Client: The target is the bacterial ribosomal RNA large subunit methyltransferase H: MKVKIISVGKVKDKGLNELINYYAKQIKTIEMVEITDEASITGMEKEGQKILSKIAKDSYVISLAIEGKMLDSVEFADTLDHVTTNFGPSITFIIGGSFGLSHAVKEKSNLLLSFSKMTFPHQLMKLFLVEQIFRAQAILNNHPYHK

The starting design is a 70-residue minibinder: SRFREIVERMARELLEEFSRQAKERGGNEEVRQSFRAALYLLLRIADGLSEEEIESMADDWMREFDALVQ

The predicted pose of the binder on its target:
């Protein structure tokens, strides 16, 4: 499984970045790309075009969106396993900016995923995603991290 | 553990955001339940906590949430 995470905006909290990197280093193959966020909602289309240009070639695209499907950790792991078995080894995850994702990015997405029906503090989205990917890897390898 | 302070700080950010949304909606169980679910995702990131410990810590945060939303 080859993972690419495209995220809009910087995580400013040093401790949060350390925690994100702590889990990211334990994911076998991961690339993380940060895209500069736009100052206003009118820049969301420009953000979308930058995101589209960074999607890994021939990858399955999973975008985080509040209207997306909510999965528990086992369901998420099973989803990733199904994708790598039936579609291909490359998965691109997308985290939009504070104003969300453009229509073009959502249309390019094979799956919309949600952690909550409520709005999260945006910088936590990257932490949750990286930890969930690590957890899915542990589940699929029968690692005791997941109980 | 070195991550507990960061996780506590992030839990407070969750508390502030979700309590704001609860007040905007005139209070509701959906926001409250969503906050508890988000806490679970966050607290399990801190190293070595059992499910029972996570539930106990989440209960503490839920009491603070309820106090803010009243």
């Amino acid at each position: 499984m080859k993972v690419k995470i495209i995220s809009v905006g910087k995580v400013k909290d040093k401790g949060l970045n350390e925690l994100i990197n702590y889990y990211a280093k334990q994911i076998k193959t991961i690339e993380m790309v940060e895209i500069t966020d736009e100052a206003s909602i009118t820049g969301m289309e420009k953000e979308g075009q930058k995101i589209l240009s960074k999607i890994a070639k021939d990858s399955y695209v999973i975008s985080l969106a509040i209207e997306g499907k909510m999965l528990d950790s086992v369901e998420f792991a099973d989803t990733l396993d199904h994708v790598t078995t039936n579609f291909g080894p490359s998965i691109t995850f997308i985290i939009g900016g504070s104003f969300g994702l453009s229509h073009a990015v959502k249309e390019k997405s094979n799956l919309l995923l949600s952690f909550s029906k409520m709005t999260f503090p945006h910088q936590l989205m990257k932490l949750f995603l990286v930890e969930q990917i690590f957890r899915a890897q542990a589940i699929l390898n029968n690692h005791p991290y997941h109980k | 553990s070195r991550f507990r302070e960061i996780v506590e700080r992030m839990a407070r950010e969750l508390l502030e955001e979700f309590s704001r949304q609860a007040k905007e909606r005139g209070g509701n169980e959906e926001v409250r339940q969503s906050f508890r679910a988000a806490l679970y995702l966050l607290l399990r990131i801190a190293d070595g906590l059992s499910e029972e410990e996570i539930e106990s810590m989440a209960d503490d945060w839920m009491r603070e949430f309820d106090a803010l939303v009243q």

How does it sit?

Consultant: Every structure and outcome here is a computed prediction, with no assay behind it. Two binder helices meet the target. The first runs from target Leu19 and Tyr22 to the loop carrying Met118, Phe120 and Pro121. The second lays Leu41, Leu42 and Ile45 against target Phe128. Binder Arg9 forms a salt bridge with target Asp13, and binder Gln21 hydrogen-bonds to the backbone of target Thr119.

Client: What happens with L14F and R44M?

Consultant: Predicted binding is sharply reduced. Binder Leu14 originally rests on target Pro121 and Leu124, while binder Arg44 hydrogen-bonds to target Ser73. The mutant cannot be placed reliably, so its contacts offer no explanation, though a rigid ring at 14 may cause crowding.

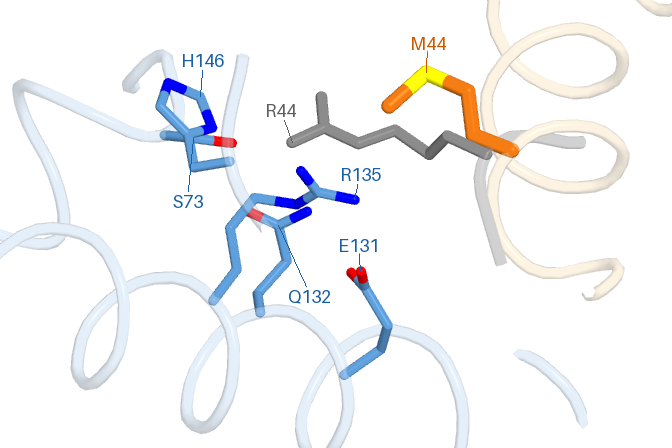
R44M near target Ser73 and Arg135, with the old side chain gray, the new one orange and target residues blue, as in every close-up. Dashes in these pictures mark polar contacts in a single prediction; the text follows the consensus of the predictions, so the two can differ.

Client: And R2H, E17K and L41Q?

Consultant: Predicted binding is essentially unchanged. The binder's Lys17 extends from target Pro121 to Thr119 and Phe120, its Gln41 still meets target Phe128, and its His2 makes no lasting contact. Binder Arg44 loses its hydrogen bond, so gains and losses may cancel.

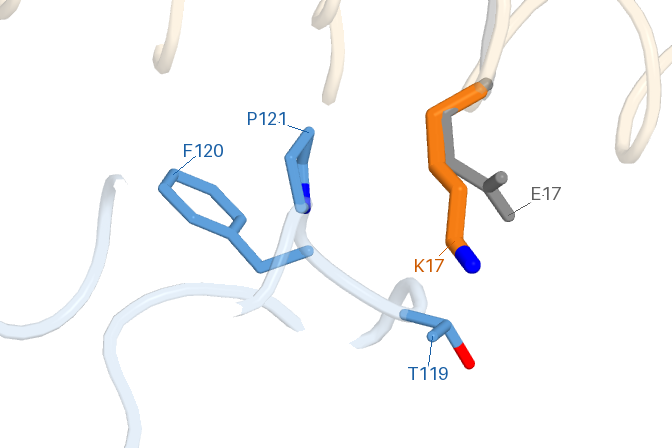
E17K beside target Thr119, Phe120 and Pro121.

Client: How about F3T with R9V?

Consultant: The calculation disfavors this mutant. Threonine keeps target Leu19 but loses Tyr22, which the larger ring reached, and valine cannot pair with target Asp13. Either loss could be responsible.

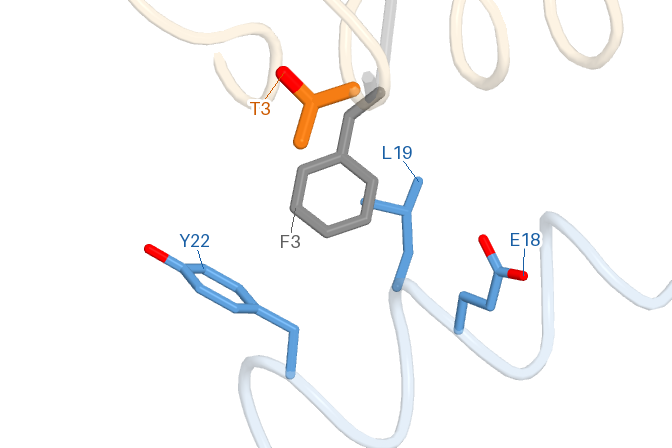
F3T beside target Glu18, Leu19 and Tyr22.

Client: What do E13V and E17N do?

Consultant: Predicted affinity is higher, and this becomes the running best. Binder Glu13 only grazed target Pro121; valine settles against it, and binder Asn17 keeps its own contact there. Shedding two negative charges beside a nonpolar ring plausibly helps, though neither edit is isolated.

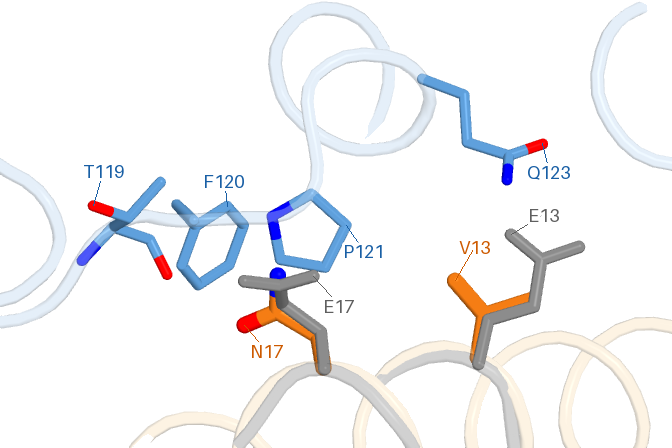
E13V and E17N around target Pro121.

Client: On that background, what about I6M, N17H and E30W?

Consultant: By the model, this mutant is much less likely to bind. Binder Met6 adds target Leu19, and binder His17 hydrogen-bonds to the target's Thr119 backbone, but binder Gln21 loses that same bond. Tryptophan gives up binder Glu30's salt bridge to target Lys117, and binder Phe3 and Met10 shed contacts too. The losses apparently dominate.

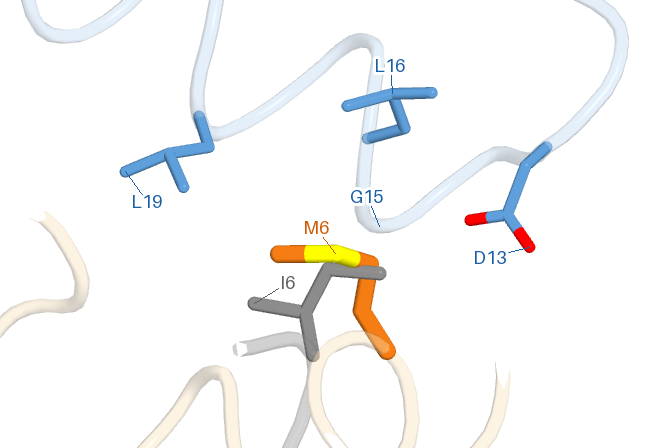
I6M near target Gly15, Leu16 and Leu19.

Client: And V31F with L42I?

Consultant: The pair is computed to be strongly unfavorable. The new residues keep their respective target partners, Met118 and Phe128, yet binder Arg25 and Ile45 lose those partners. Added bulk or altered branching may disturb how the helices seat.

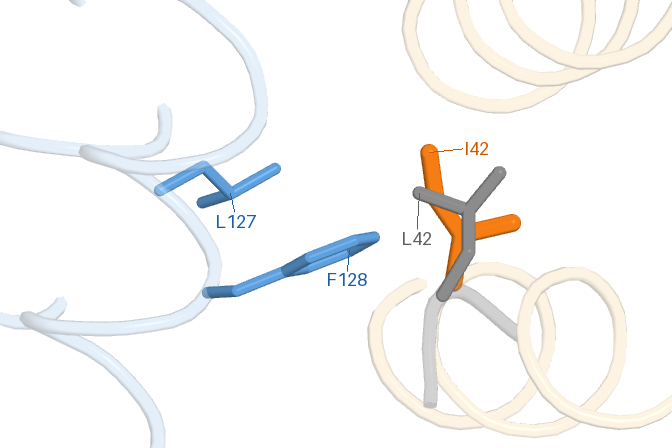
L42I beside target Leu127 and Phe128.

Client: What of I6V, M10L and F18Y?

Consultant: Predicted affinity is lower. The binder's shorter Val6 loses target Leu16, while its Leu10 retains the methionine's partners. Binder Tyr18 gains a hydrogen bond to target Ser116 but leaves Phe120, as does binder Ala38. That bond may be poor compensation for nonpolar packing.

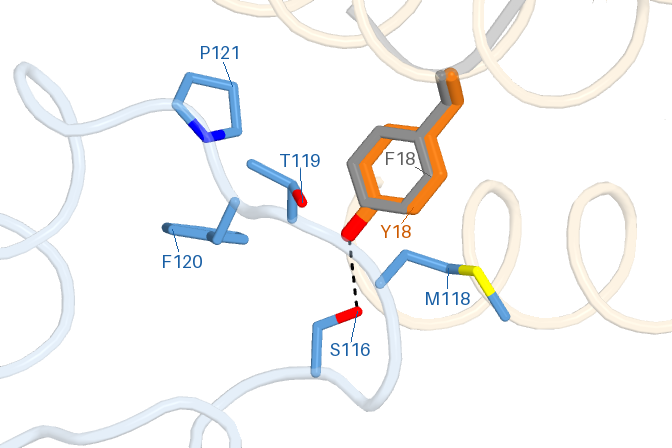
F18Y near target Ser116, Met118 and Phe120.

Client: How do R9K and R44P fare?

Consultant: The calculation has no real preference. Lysine preserves the salt bridge to target Asp13. Proline drops the bond to target Ser73 but also removes a positive charge beside target Arg135. Binder Arg44 thus looks dispensable, which casts suspicion on L14F in the earlier pair.

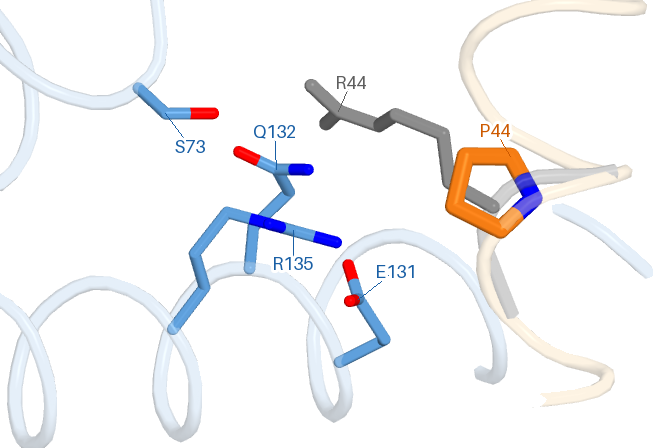
R44P near target Ser73 and Arg135.

Client: What about M10Y and R25Q?

Consultant: Predicted binding is reduced. Tyrosine keeps target Leu16 and Leu124 and adds a hydrogen bond to Asp13, but glutamine nearly loses target Met118. Binder Leu14 and Ala38 also leave target Pro121 and Phe120, suggesting a looser hold on that loop.

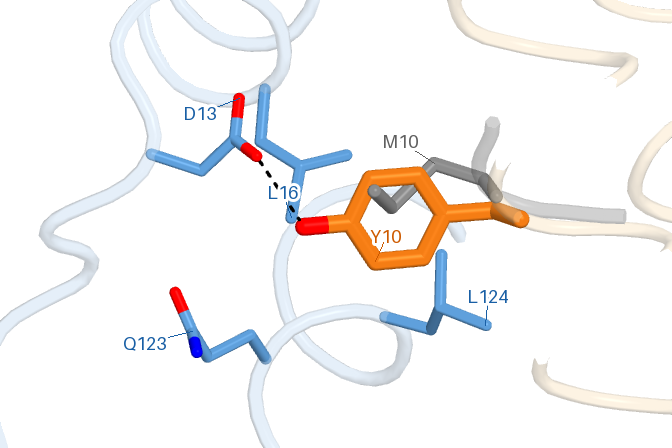
M10Y among target Asp13, Leu16 and Leu124.

Client: And K23R, A38L and D47P?

Consultant: The calculation favors this mutant, making it the running best. Alanine at binder position 38 met only target Phe120; leucine also reaches Phe115, Ser116 and Phe128, apparently filling an aromatic hollow. Binder Pro47 gains target Tyr22, while position 23 stays out of contact and binder Leu14 loses its target contacts. The new packing is the likely benefit, but credit cannot be divided.

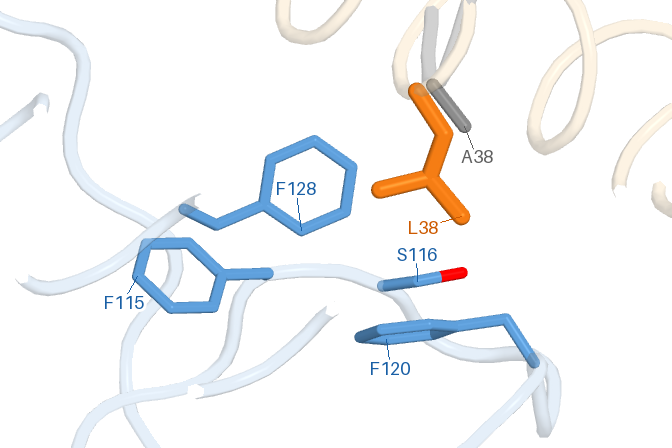
A38L among target Phe115, Ser116, Phe120 and Phe128.

Client: From there, what do V13L, N17L and L42S do?

Consultant: This mutant is less likely to bind, by the model. Both new leucines touch target Pro121, and the one at 17 adds Phe120. However, the small, polar serine scarcely reaches target Phe128, and binder Gln21 loses its hydrogen bond, which may outweigh the gains.

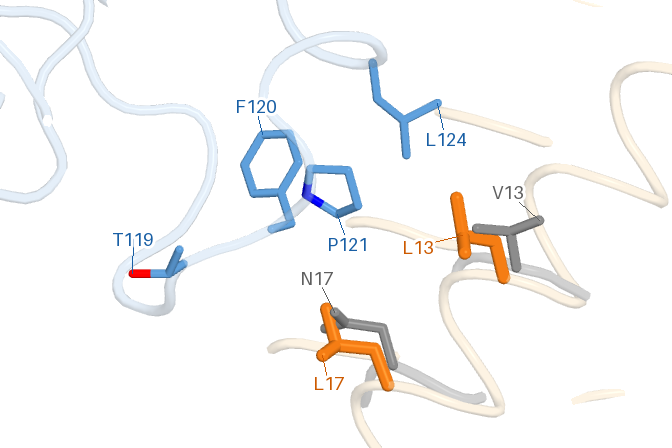
V13L and N17L near target Phe120 and Pro121.

Client: How about M10N, F35L and L41R?

Consultant: Predicted affinity stays about level. Asparagine still meets target Leu16 and Leu124, and binder position 35 has no regular target partner either way. Arginine keeps target Phe128 and adds Phe115, which binder Leu38 relinquishes; its long stem may substitute for leucine.

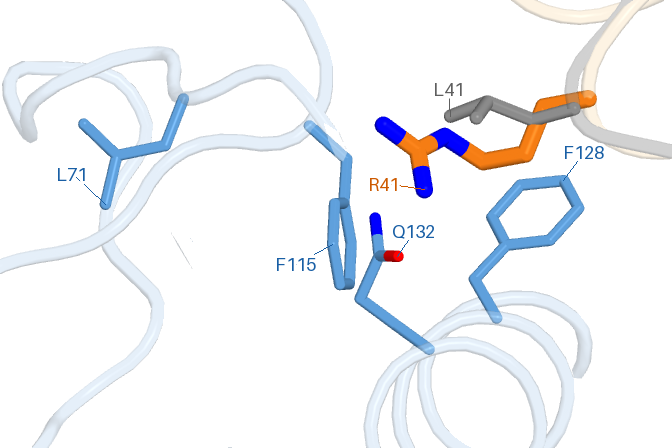
L41R near target Phe115 and Phe128.

Client: What happens with V13F, R25F and L42F?

Consultant: They are strongly disfavored by the calculation. Binder Phe42 adds target Leu124 and Leu127, but binder Phe13 only skims target Pro121, and binder Phe25 loses the arginine's contact with target Met118. These rings may simply fit poorly.

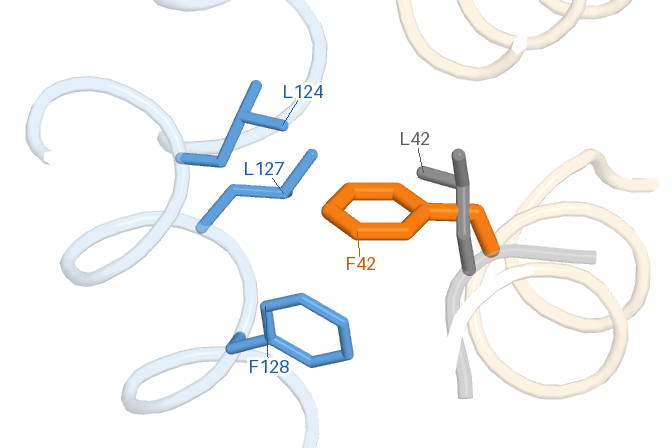
L42F against target Leu124, Leu127 and Phe128.

Client: And R2M, E30D and R44K?

Consultant: Predicted binding hardly moves. Methionine forfeits a salt bridge with target Glu18, lysine largely withdraws from target Arg135, and binder position 30 has no persistent contact before or after. These sites appear tolerant.

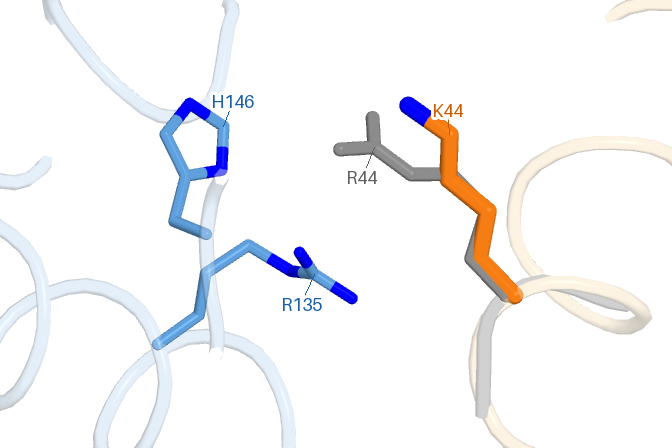
R44K near target Arg135 and His146.

Client: What about M10N and L41R without F35L?

Consultant: Again, predicted affinity is about the same as for the running best. Binder Asn10 keeps target Leu16 and Leu124, and binder Arg41 spans target Phe115 and Phe128. So F35L seems to matter little.

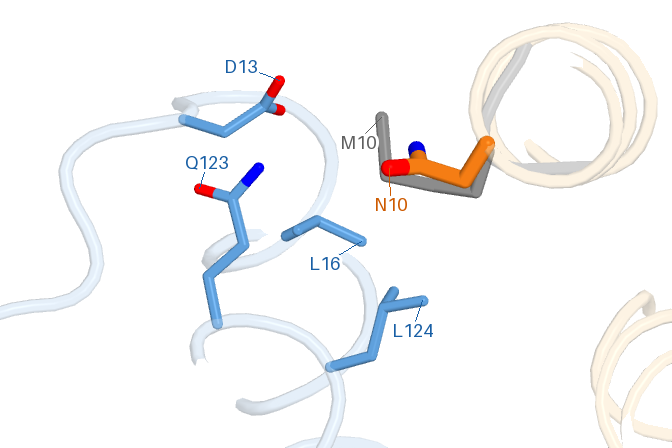
M10N near target Leu16 and Leu124.

Client: What do S34D and L38Y do?

Consultant: They are computed to be unfavorable. Tyrosine keeps the target's three phenylalanines and hydrogen-bonds to the Phe115 backbone, but aspartate mostly loses the serine's contact with target Met118, and binder Phe18 leaves it too. Charge or extra bulk may unsettle this nonpolar patch.

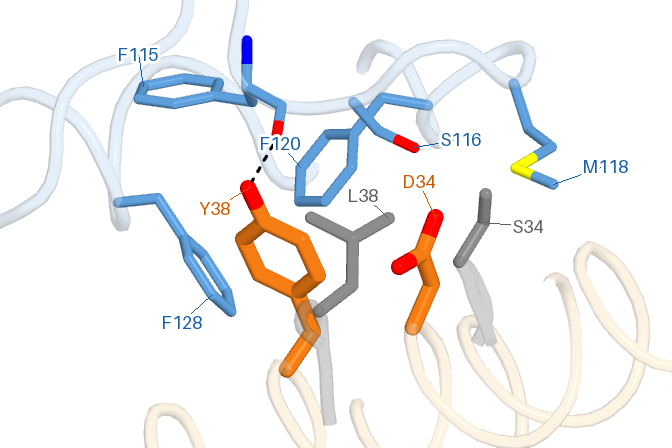
S34D and L38Y near target Phe115, Met118 and Phe120.

Client: Which design is best overall?

Consultant: The one carrying E13V, E17N, K23R, A38L and D47P. Its predicted binding is greatly improved over the start, and its interface is modelled with confidence: SRFREIVERMARVLLENFSRQARERGGNEEVRQSFRALLYLLLRIAPGLSEEEIESMADDWMREFDALVQ

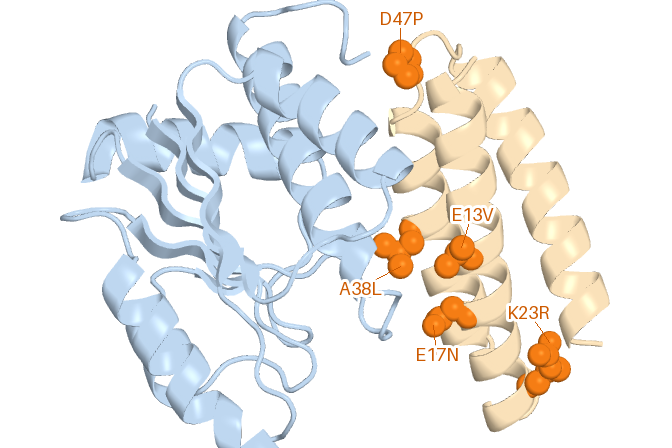
The final complex, with the target pale blue, the binder pale orange and side chains that differ from the start as orange spheres.

Client: So what does this target want from a binder?

Consultant: The predictions favor well-fitted nonpolar packing. On the binder, that means leucine at 38 among target Phe115, Phe120 and Phe128, leucine at 42 on Phe128, and isoleucine at 45 reaching Leu19, Tyr23 and Leu127. Binder Phe3 and Pro47 cover target Tyr22, Val13 and Asn17 flank target Pro121, and Phe18, Arg25, Val31 and Ser34 surround target Met118. The favored designs also keep a positive charge at binder position 9 for target Asp13, and Gln21 for the target's Thr119 backbone.

Binder positions 2, 41 and 44 tolerate variety, and 10 accepts asparagine. The predictions discourage new aromatic rings at binder positions 10, 13, 14, 25, 30, 31, 38 and 42, and gaining a hydrogen bond at the expense of packing. Since edits came in groups, these preferences are inferences about individual positions.